# Editing a minibinder against an immunity protein 35 domain

The surface our binder covers is made largely of loops, with glycine-rich stretches of backbone set among aromatic side chains from neighbouring helices and a strand. It belongs to an immunity protein 35 domain-containing protein from Gammaproteobacteria.

Target sequence: MNISQARDLVNQYLQVEEKKVNEFGCALPNYVNPNIKLVIDEKHTKTHDFGWVFYFNDKKFIETNNWEYALGGNAPIIVDKARTDLIHTGTAHPIEYYVNNYLKNGDPFKE

Starting binder: QDDADVYYGNPEVLLEMSEKRVAKVVKAAEELGLDEAIARLERKLARLESNPALQDNPNLEEMKAVVRRAIEALREARQ

Modelled complex:
Amino acid sequence: MNISQARDLVNQYLQVEEKKVNEFGCALPNYVNPNIKLVIDEKHTKTHDFGWVFYFNDKKFIETNNWEYALGGNAPIIVDKARTDLIHTGTAHPIEYYVNNYLKNGDPFKE
Amino acid sequence: QDDADVYYGNPEVLLEMSEKRVAKVVKAAEELGLDEAIARLERKLARLESNPALQDNPNLEEMKAVVRRAIEALREARQ
Repeated sequence: MNISQARDLVNQYLQVEEKKVNEFGCALPNYVNPNIKLVIDEKHTKTHDFGWVFYFNDKKFIETNNWEYALGGNAPIIVDKARTDLIHTGTAHPIEYYVNNYLKNGDPFKE
Repeated sequence: QDDADVYYGNPEVLLEMSEKRVAKVVKAAEELGLDEAIARLERKLARLESNPALQDNPNLEEMKAVVRRAIEALREARQ
């Protein structure tokens, strides 16, 4: 799997996930955020020998850096070149914690 | 350290964001109506409970408790 294929896999997941996030709905001060569009944060994509780490958030946050648009519960996604599925991480630790656990134990959440 | 880790890998920031957003829904309850405000908070609680990315987060139970207290307060105001 190359990076273009990995990016396509992540984007297919994000299209499904953004529908779920939009159903959540939240009032924001001074504006309503009625249409969250989940996009890959390309400037933060990390490359490793085994594959990539993709970050994602609402397009409005990525474009403006305004934290009012930031989603907080959307952990980075690992893609391994040798696999065909997404490897999800958590929000409690820096990404290196989850990558190291994955490489050691095959599970981002297992120390 | 990548500046992305400020938002994704920081449980204190996530708790603060959650508390502020709950407070905004409660403040907006007069405009939304009590039923809609409660419904939004109920959906937020369900998301907190079901989101795999949050299940190792040390502040998850506090985040859920903040939401539950807000729902209770709005339900009492509705009576």

Every structure here is computed, and every effect on binding is a prediction from those models, not a measurement. Each mutant is built on the current lead and compared with it, beginning with the starting binder.

## 1. D3S+R21A+L54F

Does D3S+R21A+L54F give better affinity than the current lead has?

Prediction: No, about equal affinity, so the lead stays. In binder helix 2, Ala21 gives up arginine's hydrogen bonds to the backbone of target Trp67 and Ala70. New contacts may compensate: binder Ser3 rests on target Trp67, and binder Tyr7 bonds to the backbone of target Leu71. Binder Phe54 keeps leucine's partners, target Gly73 and Thr91.

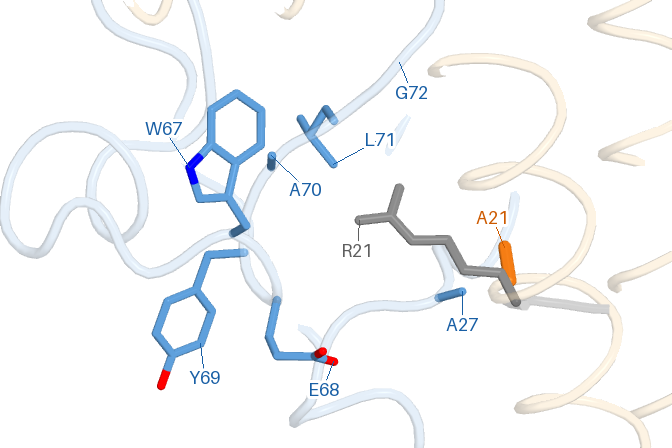
R21A, with the old side chain gray, the new one orange, and target residues including Trp67 and Ala70 blue. These views use one predicted model apiece and draw its polar contacts as dashes; the discussion ignores those that don't recur across predictions.

## 2. P11S+A53T

Weaker or stronger: the binder with P11S+A53T?

Prediction: Much weaker, with no reliable placement on the target. In the lead, binder Pro11 lies against target Ala92, while binder loop residue Ala53 hydrogen-bonds through its backbone to target Thr91. Losing proline's rigidity or adding a branched threonine could disturb this fit.

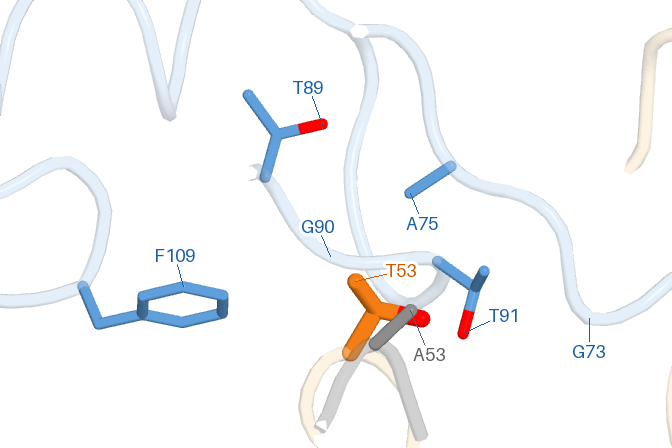
A53T laid onto the earlier pose, near target Thr89 and Thr91.

## 3. A4S+Y8F+N10Q

Does A4S+Y8F+N10Q make the association less stable?

Prediction: Yes, far less stable, and no convincing complex emerges. The lead's Tyr8, in helix 1, hydrogen-bonds to target Asn57 and the Phe56 backbone, and phenylalanine lacks the hydroxyl for this. That is a plausible cause, although binder Ala4, against target Tyr55, and the peripheral binder Asn10 change too.

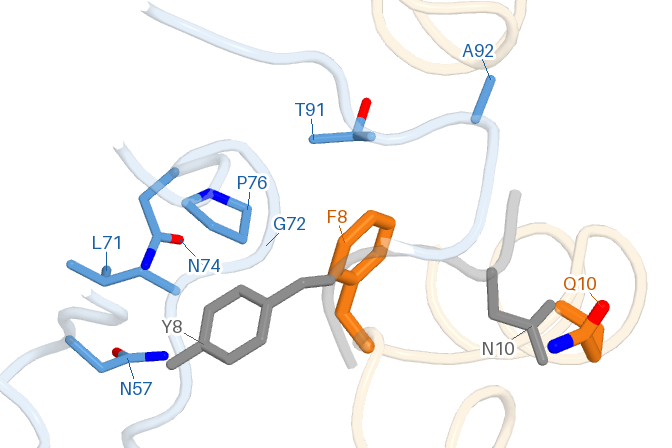
Y8F+N10Q laid onto the earlier pose, near target Asn57, Asn74 and Thr91.

## 4. Q1M+D2S

Does Q1M+D2S improve affinity for the target?

Prediction: No, affinity is much poorer and the binding position uncertain. Binder Gln1 has no lasting contact, but neighbouring Asp2 forms a salt bridge with target Lys46. Neutral serine cannot replace that charge, which may loosen the binder's N-terminus.

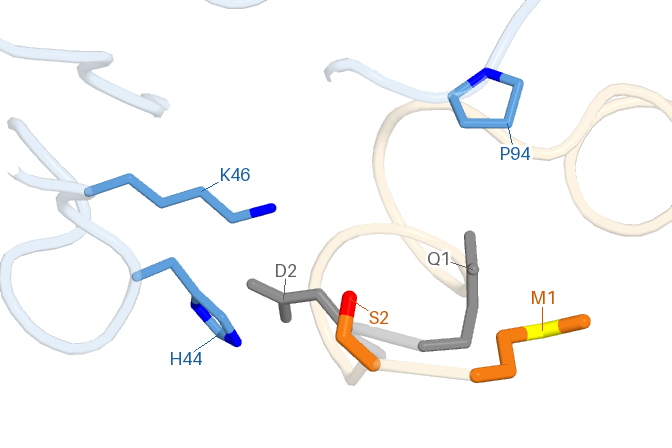
Q1M+D2S with target His44, Lys46 and Pro94.

## 5. N10L+R40N

Is binding weaker or stronger with N10L+R40N?

Prediction: Much weaker, without a dependable bound structure. In the lead, loop residue Asn10 only grazes target Thr91, and Arg40 of helix 3 brushes target Cys26 and Ala27. Such faint contacts do not explain the loss.

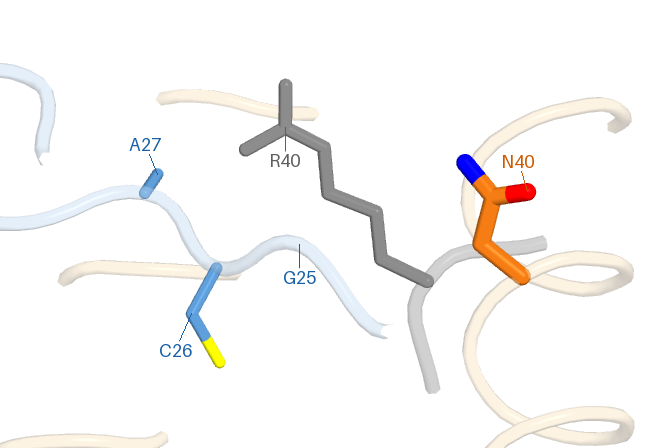
R40N laid onto the earlier pose, beside target Gly25, Cys26 and Ala27.

## 6. A4Q+L32Q+A53N

Does A4Q+L32Q+A53N destabilize the complex?

Prediction: No, it becomes more stable, and this mutant is now the current lead. Where binder Ala4 touched target Tyr55, Gln4 hydrogen-bonds to target His44. Binder Asn53 keeps the backbone bonds to target Thr91, adds a bond to the Thr89 backbone and rests against target Ala75. Both amides seem to reach polar partners that alanine cannot, though neither is tested alone. Binder Gln32 has no regular partner on the target.

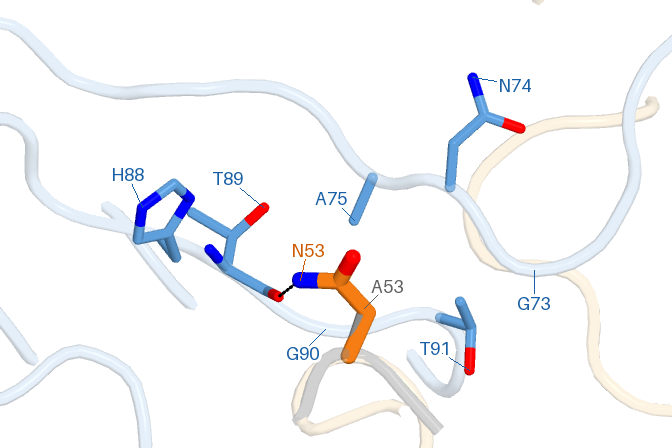
A53N with target Ala75, Thr89 and Thr91.

## 7. S18V+K44E

Does S18V+K44E give better affinity than the current lead has?

Prediction: Yes, better affinity, and both edits carry forward. In binder helix 3, Glu44 contacts target Leu28 where lysine contacted Ala27. Binder Val18 makes no persistent contact here, while binder Gly9 gains a backbone hydrogen bond with target His93. The benefit may come from a small adjustment in seating.

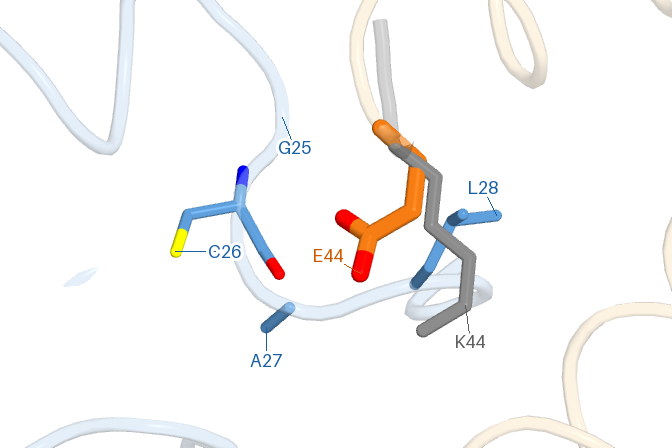
K44E with target Ala27 and Leu28.

## 8. Y8F+R21K

Weaker or stronger: the binder carrying Y8F+R21K?

Prediction: Much weaker. Binder Phe8 loses tyrosine's hydrogen bonds to target Phe56 and Asn57, along with its packing against Tyr55 and Pro76. Binder Lys21 keeps arginine's charge but not its bonds to the backbone of target Trp67 and Ala70. Even conservative edits can remove the very groups that make a contact.

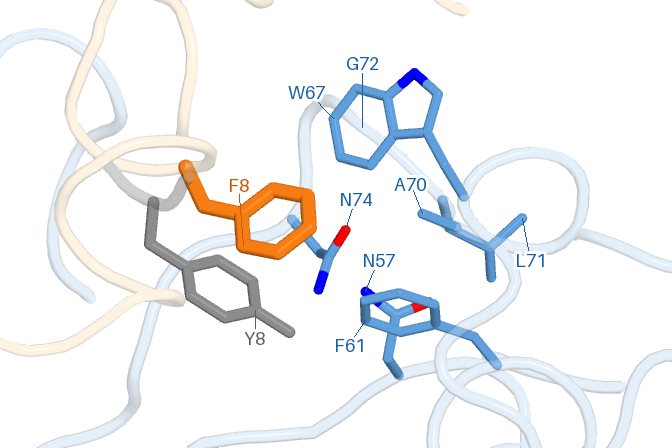
Y8F with target Asn57, Leu71 and Asn74.

## 9. D2G+A28G+N53Y

Does D2G+A28G+N53Y make the association less stable?

Prediction: Yes, far less stable, with no trustworthy docking. The binder loses Asp2, the partner of target Lys46, and trades Asn53's amide, bonded to target Thr89, for a bulky ring. Binder position 28 has no regular target contact, but glycine there may weaken helix 2.

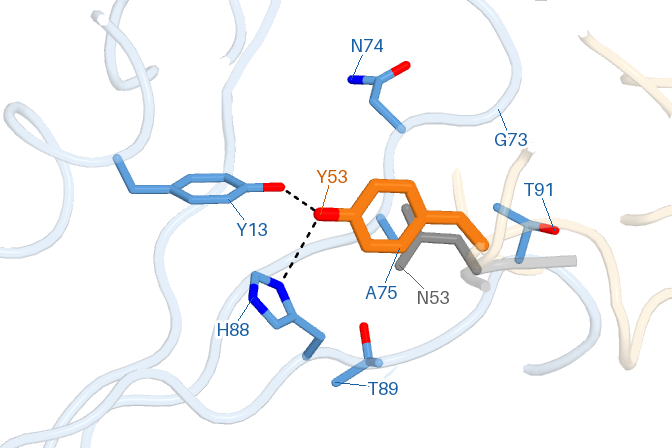
N53Y with target Ala75, Thr89 and Thr91.

## 10. D3S+R21V

Is affinity better with D3S+R21V?

Prediction: No, much poorer. Binder Val21 loses arginine's bonds to target Trp67 and Ala70 and its packing against Leu28 and Pro29. Mutant 1 tolerates losing this arginine, but there binder Ser3 finds target Trp67, whereas here it finds no partner. The cost apparently depends on the rest of the interface.

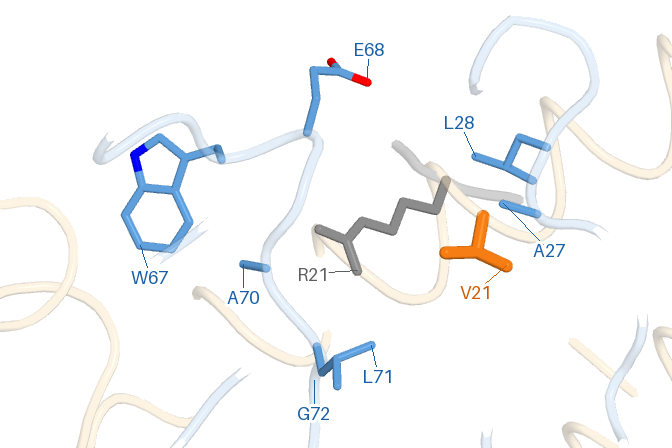
R21V with target Leu28, Trp67 and Ala70.

## 11. R43V+N53Q+D56L

Does R43V+N53Q+D56L weaken or strengthen binding?

Prediction: It weakens binding greatly, leaving the arrangement unresolved. The lead's Arg43 lies on target Phe24, and its Asp56 hydrogen-bonds to target Tyr98. Valine has less reach, leucine cannot make that bond, and a longer amide at binder position 53 may overshoot target Thr89.

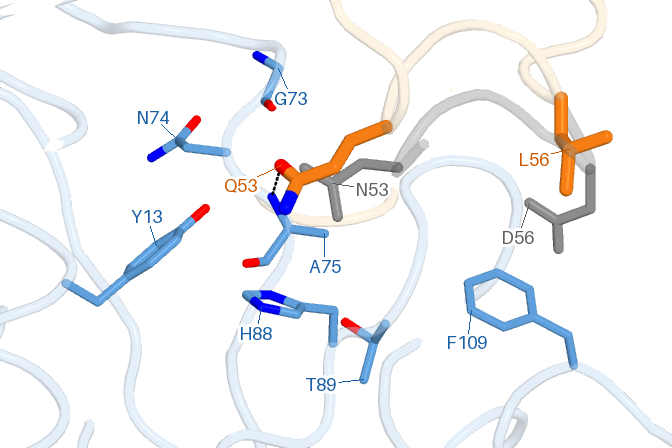
N53Q+D56L with target Ala75, Thr89 and Phe109.

## 12. R47L+L54S

Is the complex less stable with R47L+L54S?

Prediction: Yes, much less stable. Binder position 47 leaves target Cys26 for hydrophobic Val21, Ile36 and Leu71, while binder Ser54 trades packing against target Thr91 for a bond to the Gly73 backbone. The binder shifts, and its Tyr7, Gly9 and Asn10 lose hydrogen bonds to the target backbone, which probably outweighs the gains.

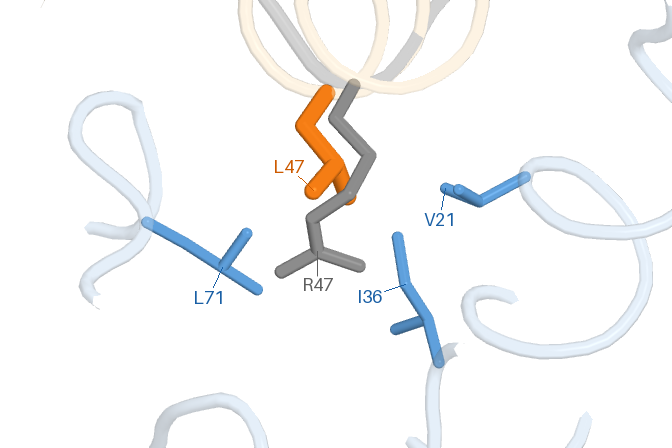
R47L near target Val21, Ile36 and Leu71, with the old binder laid onto the new pose.

## 13. Q4Y+D5M+V25I

Does Q4Y+D5M+V25I improve on the current lead's affinity?

Prediction: No, affinity is poorer. Binder Tyr4 meets target Phe61 and Asn65, and binder Met5 meets target His44 and Tyr55, but their predecessors' hydrogen bonds to target His44 and the Ile95 backbone disappear. Binder Ile25 holds no contact. The new packing seems a poor exchange for those polar links.

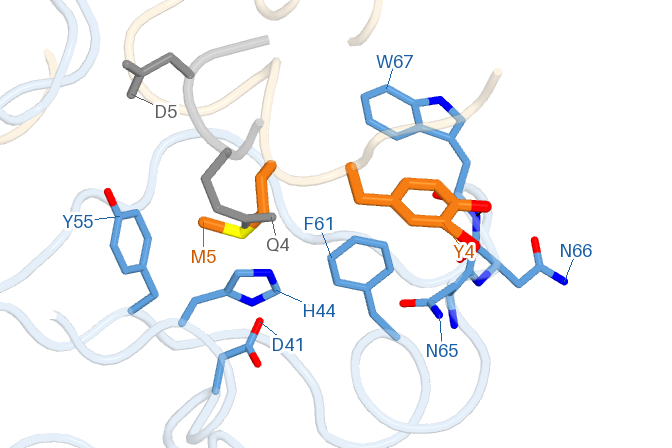
Q4Y+D5M near target His44, Tyr55 and Phe61, with the old binder laid onto the new pose.

## 14. V6Y+Y7W

Weaker or stronger: the binder with V6Y+Y7W?

Prediction: Stronger, and it becomes the current lead. In binder helix 1, Trp7 settles against target Trp67, replacing tyrosine's contacts with target Phe61, Ala70 and Leu71. The broader ring may suit this aromatic patch. Binder Tyr6 makes no lasting contact, though it could help indirectly.

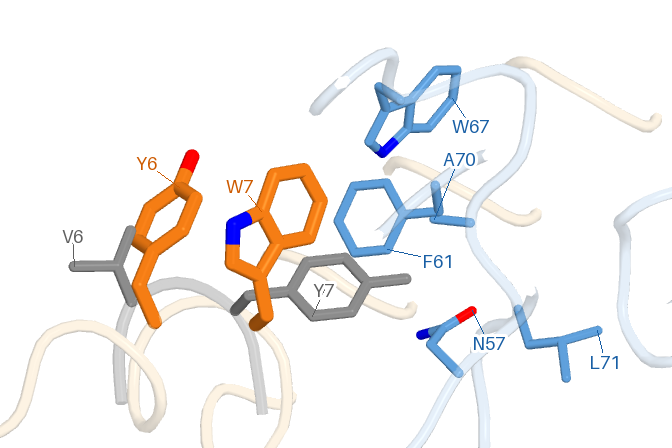
V6Y+Y7W with target Phe61, Trp67 and Leu71.

## 15. Q4P+M17G

Does Q4P+M17G make the association less stable?

Prediction: Yes, far less stable. Binder Pro4 still touches target His44 and Tyr55 but loses the hydrogen bond, and binder Gly17 loses methionine's packing against target Trp67 and Gly72. The salt bridge to target Lys46 also goes. Both new residues tend to destabilize helices, which may add to the cost.

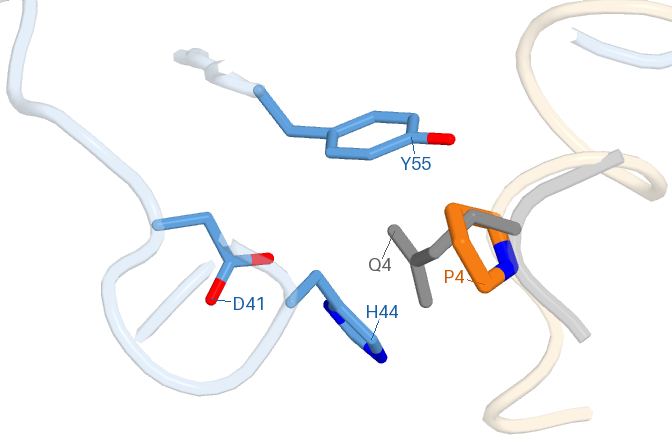
Q4P with target Asp41, His44 and Tyr55.

## 16. N53P+D56S

Does N53P+D56S give this binder better affinity?

Prediction: No, much poorer affinity. Binder Pro53 preserves the backbone bonds with target Thr91 but loses the bond to Thr89. Binder Ser56 loses the bond to target Tyr98 and only skims Phe109. This suggests that the loop needs side-chain contacts as well as backbone pairing.

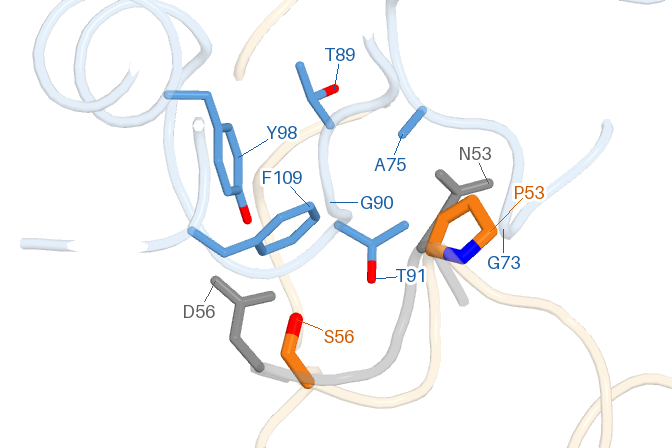
N53P+D56S with target Thr89, Thr91, Tyr98 and Phe109.

## 17. Y8D+R21E+P58L

Is binding weaker or stronger with Y8D+R21E+P58L?

Prediction: Much weaker, with no credible binding mode. Binder Asp8 lacks the ring that lay against target Tyr55, Asn74 and Pro76. Binder Glu21 cannot donate hydrogen bonds to backbone carbonyls as arginine does. These seem likelier causes than replacing binder Pro58, which scarcely meets target Ala92.

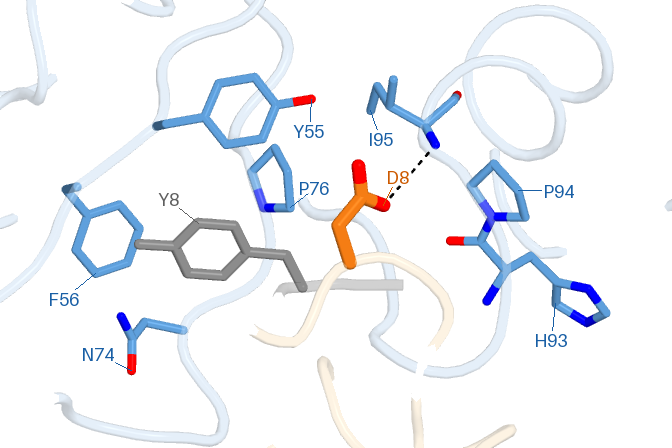
Y8D with target Tyr55, Phe56 and Pro76.

## 18. G9V+P58A

Does G9V+P58A destabilize the complex?

Prediction: Yes, greatly, and the binder cannot be placed with confidence. The lead's Gly9 pairs backbone to backbone with target His93, a close approach that valine may obstruct. Binder Pro58 is marginal to the interface, but its loss could alter the loop.

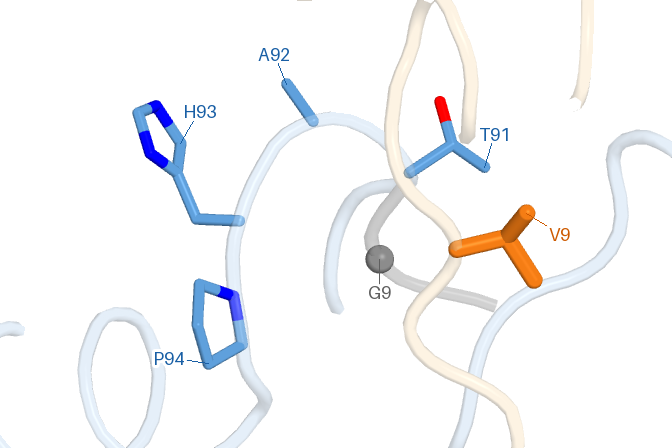
G9V laid onto the earlier pose, near target Ala92, His93 and Pro94.

## 19. V25H+E44W

Does V25H+E44W give better affinity than the current lead has?

Prediction: No, about equal affinity, and the edits are not kept. Binder His25 loses valine's contact with target Tyr31, while binder Trp44 leans on target Leu28 where glutamate only brushed that loop. The loss and gain may cancel.

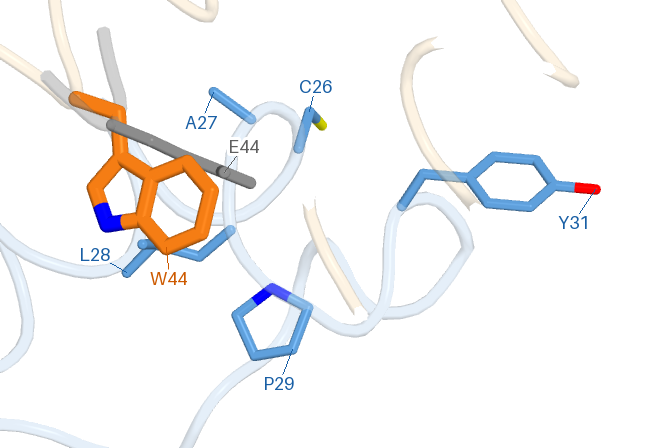
E44W with target Leu28, Pro29 and Tyr31.

## What does this target want from a binder?

The best design is mutant 14, which carries A4Q+V6Y+Y7W+S18V+L32Q+K44E+A53N and is predicted to bind far better than the starting binder.

Final sequence: QDDQDYWYGNPEVLLEMVEKRVAKVVKAAEEQGLDEAIARLERELARLESNPNLQDNPNLEEMKAVVRRAIEALREARQ

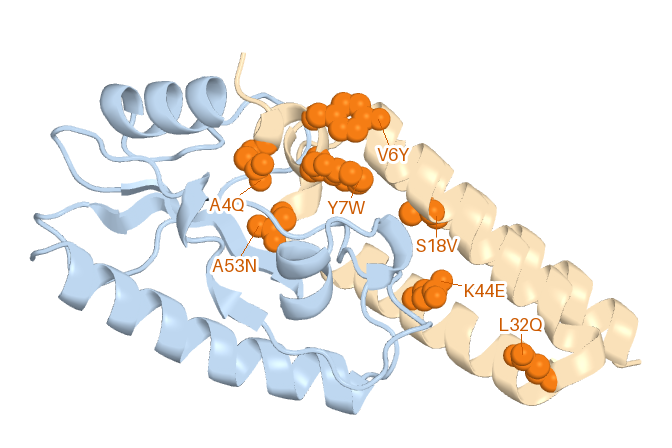
The whole final complex, with the target pale blue, the binder pale orange and side chains that differ from the start as orange spheres.

Because every mutant combines edits, preferences at single positions remain inferences. Around binder helix 1, the predictions favor acidic Asp2 opposite target Lys46, polar Gln4 and Asp5 for target His44 and Ile95, and aromatic Trp7 against target Trp67. They also favor keeping the hydroxyl of binder Tyr8 and the small size of Gly9.

In binder helix 2, they favor hydrophobic Met17 against target Trp67, with binder Arg21 bonding to the nearby target backbone, although one mutant manages without that arginine. In the loop after helix 3, they favor the compact amide of Asn53 for target Thr89 and the carboxylate of Asp56 for target Tyr98.

The changes to avoid, on these predictions, are trading those hydrogen bonds for bulk, crowding close backbone contacts, introducing proline or glycine into the contacting helices, and gaining hydrophobic contacts at the price of shifting the whole binder.